# An antibody Fv against the helical face of fatty acid-binding protein 5

The target was fatty acid-binding protein 5, a small intracellular lipid carrier. The site comprised a helical region and its connecting loop, running from K24 to A36, together with neighboring patches at V60–K61 and A78–G80.

Target sequence: MASLKDLEGKWRLMESHGFEEYMKELGVGLALRKMAAMAKPDCIITCDGNNITVKTESTVKTTVFSCNLGEKFDETTADGRKTETVCTFQDGALVQHQQWDGKESTITRKLKDGKMIVECVMNNATCTRVYEKVQ

Starting Fv: VH: QVQLVQSGAEVKKPGASVKVSCKASGYTSTNAYIHWVRQAPGQGLEWMGYIGVGPSDIEYNQKFKDRVTMTRDTSTSTVYMELSSLRSEDTAVYYCARWILPDGSIDYWGQGTLVTVSS VL: DVVMTQSPLSLPVTLGQPASISCRSSQSLDGGLINNFLHWFQQRPGQSPRRLIYKASNRDSGVPDRFSGSGSGTDFTLKISRVEAEDVGVYYCSQDYSDAITFGGGTKVEIK

Residues are numbered sequentially along each chain, not by an antibody convention. All structures were modeled, and the effects on binding are estimates that no experiment has tested.

In the starting complex, VH Y33, Y50 and W99 packed on target L30, with Y33 hydrogen-bonding to target K34 and Y50 to target R33. VL F37 covered target A31, L32 and M35, while VL Y97 paired its backbone with that of target G29. Each candidate was compared with the reference, meaning the best design up to that point.

## Around target L32 and M35

The first candidate was VL N35Q + Y97K. VL N35 packed on target M35, and Y97, besides its backbone pairing, packed on target L32 and hydrogen-bonded to the backbone of target D79. The pair was predicted to be harmless, with no gain, so it was not kept. Q35 still met M35, and K97 retained the G29 and L32 contacts but lost the bond to D79. Lysine's long aliphatic stem probably replaced some of the ring's packing.

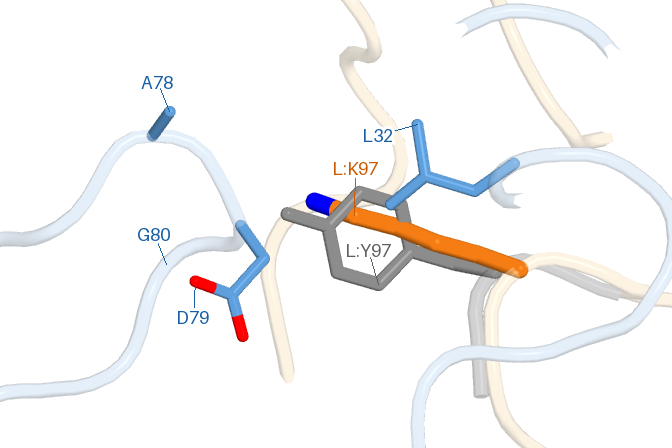
VL Y97K beside target L32, A78, D79 and G80, with the old side chain gray, the new one orange and target residues blue. Each close-up shows one of several predicted models, with close polar atoms joined by dashes; the text counts only contacts that most of the models share.

VH L101F changed a CDR-H3 leucine that packed on target K34. Computed binding stayed about level, and the reference stood. The phenylalanine reached target M35 and M38 as well as K34, and VL D99 gained a salt bridge with target R33. There was evidently room for a ring, but the wider contact brought no predicted benefit.

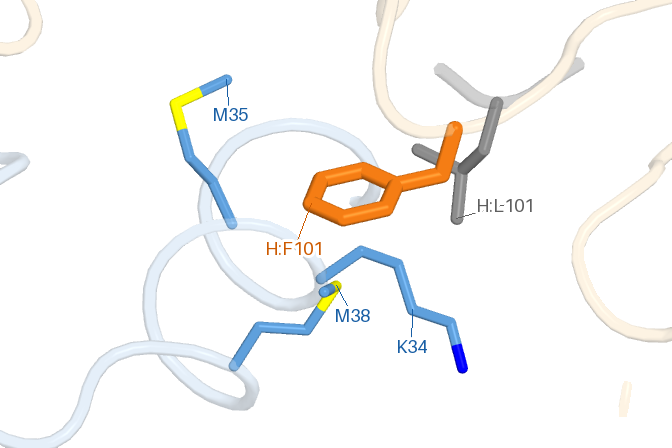
VH L101F with target K34, M35 and M38.

In VL D30P + S98Q, both original residues were peripheral: D30 grazed target K61, and S98 lay lightly against target G27 and G29. This candidate was computed to be unfavorable and was dropped. It gave no reliable pose, so its contacts could not be read and neither mutation could be singled out.

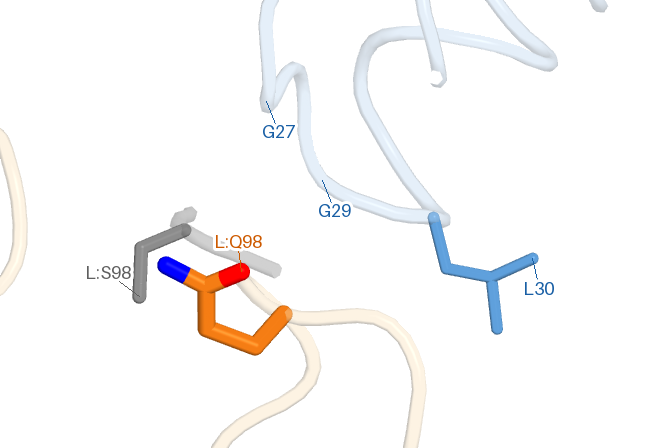
VL S98Q with target G27, G29 and L30.

VL F37M replaced the ring lying across target A31, L32 and M35. Predicted binding was essentially unchanged, and the phenylalanine stayed. The methionine only brushed A31, and VH W99 lost its packing on target K34. However, VL I34 now packed on target L32 and VH D57 formed a salt bridge with K34, which may have compensated.

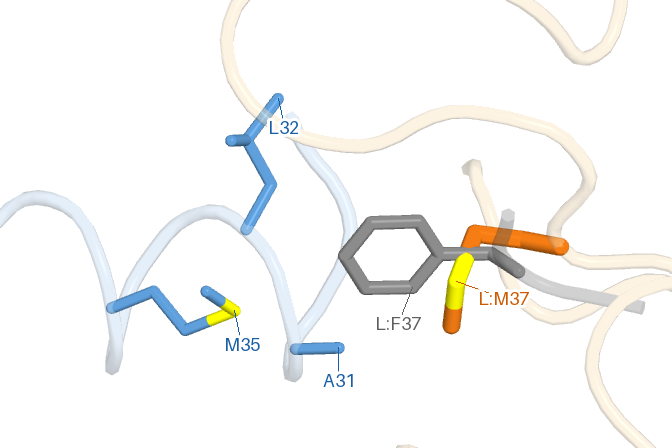
VL F37M with target A31, L32 and M35.

## CDR-L1 and the target V60–K61 patch

VL I34L altered a residue with no persistent target contact. Computed binding went up, and this became the reference. L34 made no steady contact either, but neighboring VL L33 now packed on target T59 and formed a backbone hydrogen bond with target V60, while VL Y97 lost its bond to target D79. Moving the side-chain branch away from the backbone may have let the loop settle differently.

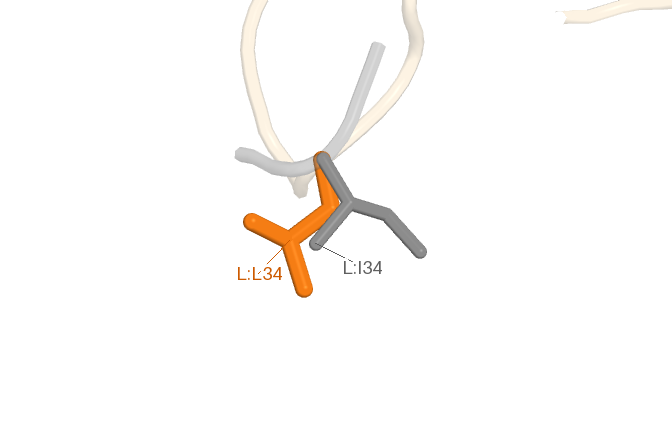
VL I34L, with no target residue close enough to be drawn.

Next came VL G31Y + D99S. VL G31 was only just in reach of target L32, M35 and V60, and D99 packed on target G27. The combination was predicted to be strongly helpful and was carried forward. Y31 packed on target L32, M35, V60 and K61, whereas S99 merely skimmed G27 and G29, and VL L33 gave up its contacts with target T59 and V60. A ring filling the hydrophobic space between the helix and the V60 loop is the appealing explanation, but the two mutations were never separated.

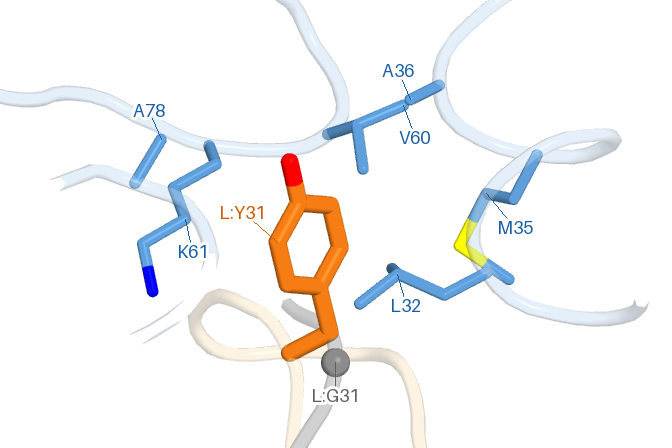
VL G31Y among target L32, M35, A36, V60, K61 and A78.

VL G32E + S98N changed a glycine in slight contact with target V60 and K61, and a serine that grazed target G29. Computed binding fell sharply, and the pair was discarded. Yet E32 packed on V60 and K61, formed a salt bridge with K61 and hydrogen-bonded to the backbone of target T62. N98 remained marginal, and VH L101 gained packing on target K34. These contacts did not explain the loss. Possible costs include desolvating the glutamate, losing glycine's backbone freedom, or enlarging position 98.

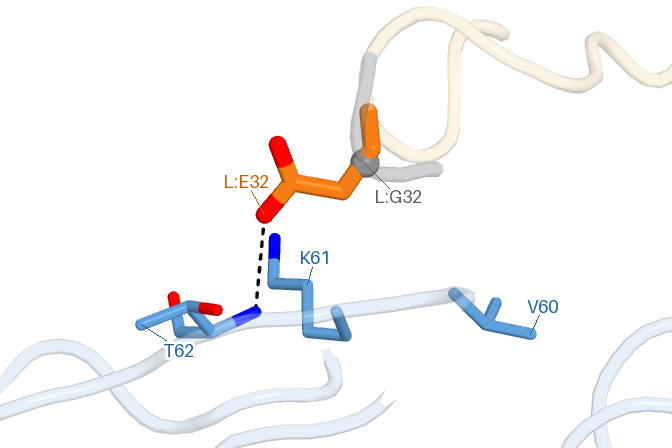
VL G32E with target V60, K61 and T62.

## The heavy-chain loops

VH I106P involved a CDR-H3 residue that had no stable contact with the target. It was computed to be favorable and joined the reference. The proline also stayed clear of the target, but VH L101 gained packing on target A31, and VH S56 lost a backbone hydrogen bond to target K24. Proline restricts the backbone, so it may have held CDR-H3 in a shape suited to the helix.

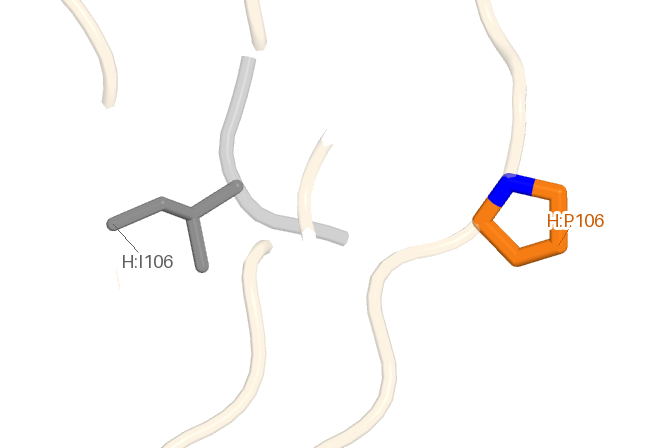
VH I106P, with the old binder laid onto the new pose and no target residue near enough to draw.

For VH A32Y + W99F, neither original residue touched the target consistently in this reference, although W99 had done so at the start. The prediction was neutral, and neither mutation was retained. The new rings made no steady contact, and VH L101 lost its packing on target A31, which suggests that this contact alone was not decisive.

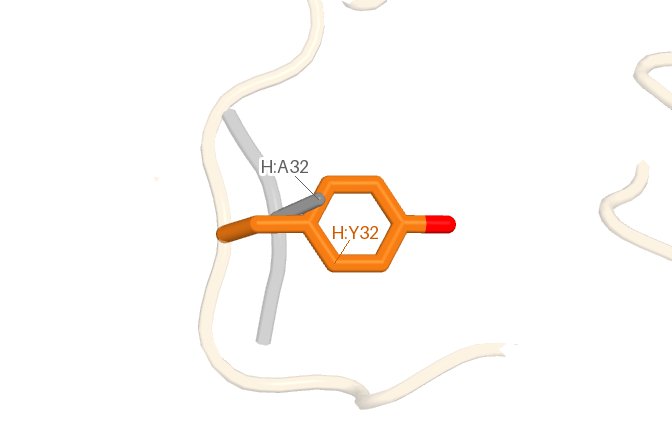
VH A32Y, with no target residue within drawing range.

## CDR-L3 and CDR-H3 on either side of the target helix

VL Y97F removed the hydroxyl from a tyrosine that now paired with target G29, packed on target L32 and D79, and again hydrogen-bonded to the D79 backbone. The mutation was predicted to be harmful and was set aside. F97 kept the pairing and packing but lost the bond to D79. Nearby, VL L34 gained contacts with target M35 and V60, while VL N35 left M35. The hydroxyl probably mattered in this setting, although earlier candidates had lost the same bond without a predicted penalty.

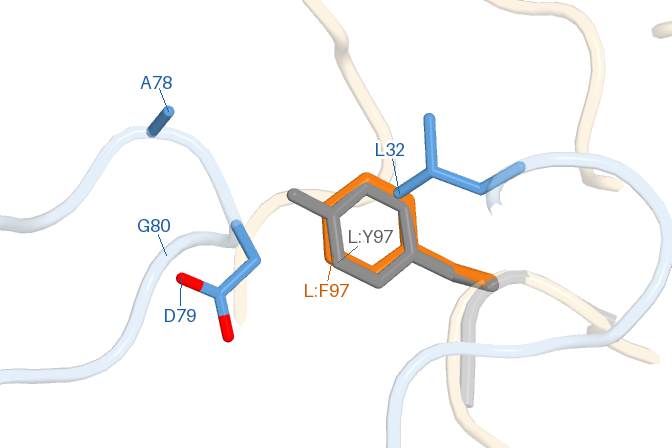
VL Y97F with target L32, A78, D79 and G80.

VH P102K replaced a proline that just reached target A31. Computed binding went down, so the proline remained. The lysine found no steady partner. It may have loosened CDR-H3, or placed an unwelcome positive charge near a helix already carrying target R33 and K34.

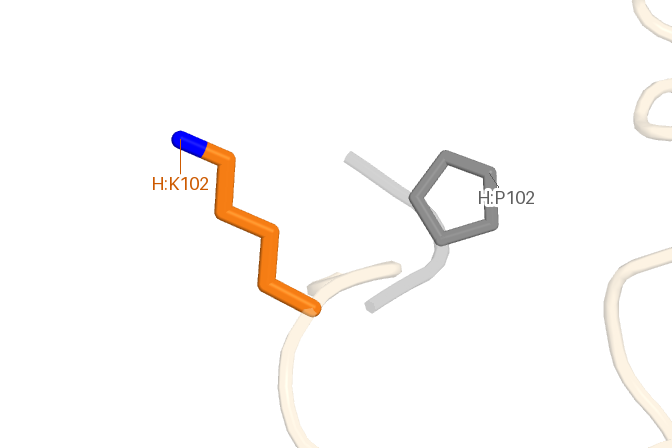
VH P102K, with the old binder superposed on the new pose and no target residue close enough to show.

VL S98H enlarged a serine that lightly touched target G27, V28 and G29. This was computed to be unfavorable and was not adopted. The histidine made only glancing contacts with target G27, G29 and D79. A small residue probably fits best beside this glycine-rich turn, consistent with the paired candidates that put glutamine or asparagine here.

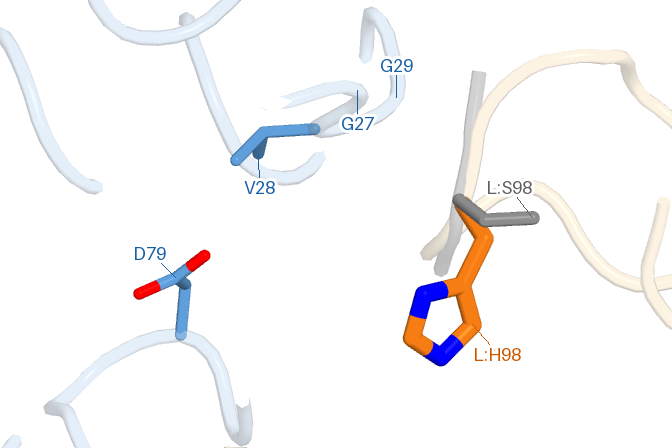
VL S98H with target G27, V28, G29 and D79.

VH P102K + VL R59L combined the change at the proline beside target A31 with one at a CDR-L2 arginine that lacked steady target contact. Predicted binding declined, leaving the reference in place. Neither new side chain engaged the target. Since P102K was predicted to be harmful alone, it could account for the result, and R59L did not rescue it.

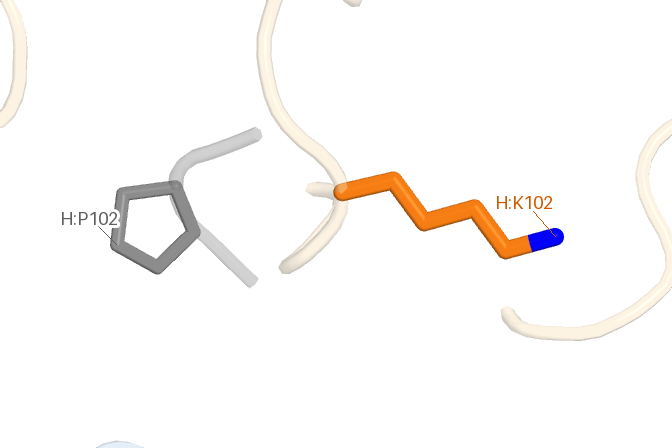
VH P102K in the paired candidate, with the old binder laid onto the new pose and no target residue near enough to draw.

In VL D96S + Y97L, the aspartate had grazed target G29 and A31, and the tyrosine had contacted target G29, L32 and D79. The pair was computed to be highly unfavorable and was rejected. S96 remained a marginal contact, while L97 kept G29 and L32 but lost both packing and hydrogen bonding to D79. That fits the Y97F result, though D96S may have contributed.

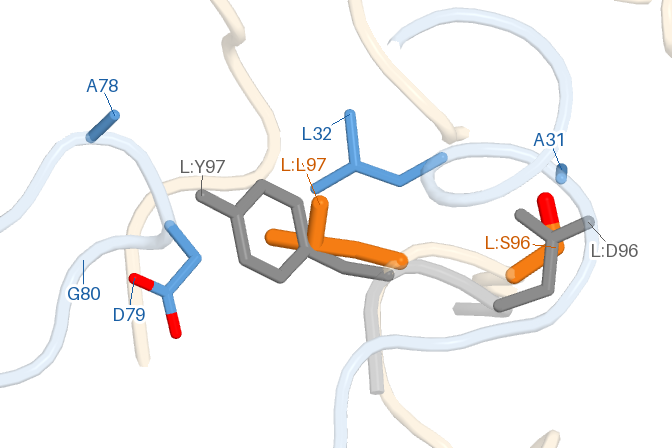
VL Y97L and D96S with target A31, L32, A78, D79 and G80.

## What the site favors

The best design carried VL G31Y + I34L + D99S and VH I106P. It was predicted to bind far better than the starting Fv, with a confidently modeled interface.

Final Fv: VH: QVQLVQSGAEVKKPGASVKVSCKASGYTSTNAYIHWVRQAPGQGLEWMGYIGVGPSDIEYNQKFKDRVTMTRDTSTSTVYMELSSLRSEDTAVYYCARWILPDGSPDYWGQGTLVTVSS VL: DVVMTQSPLSLPVTLGQPASISCRSSQSLDYGLLNNFLHWFQQRPGQSPRRLIYKASNRDSGVPDRFSGSGSGTDFTLKISRVEAEDVGVYYCSQDYSSAITFGGGTKVEIK

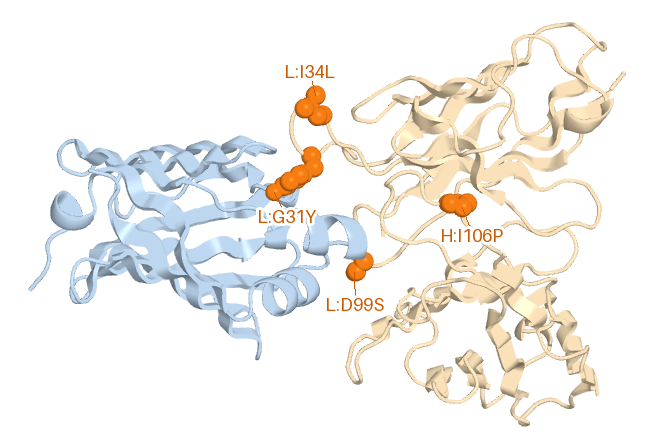
The final complex, with the target pale blue, the binder pale orange and side chains that differ from the start as orange spheres.

The predictions favor aromatic cover over the target's exposed hydrophobic residues. VH Y33 and Y50 packed on target L30, VL F37 and VH L101 covered the helix around target A31, and VL Y31 spanned target L32, M35, V60 and K61. There was some latitude, since methionine at VL 37 and phenylalanine at VH 101 were predicted to be harmless.

Polar contacts bordered this patch. VH Y33 bonded to target K34, VH Y50 and E59 to target R33, and the VH I58 backbone to target K24. The backbones of VL Y97 and S99 paired with target G29 and G27. At VL 97 the models favor tyrosine, whose ring packed on target L32 while its hydroxyl reached target D79.

The predictions also favor leucine at VL 34 and prolines at VH 102 and 106, probably for loop shape. They argue against enlarging VL S98, putting purely nonpolar residues at VL 97 or placing lysine at VH 102, and they give no reason to assume that an added salt bridge will improve binding.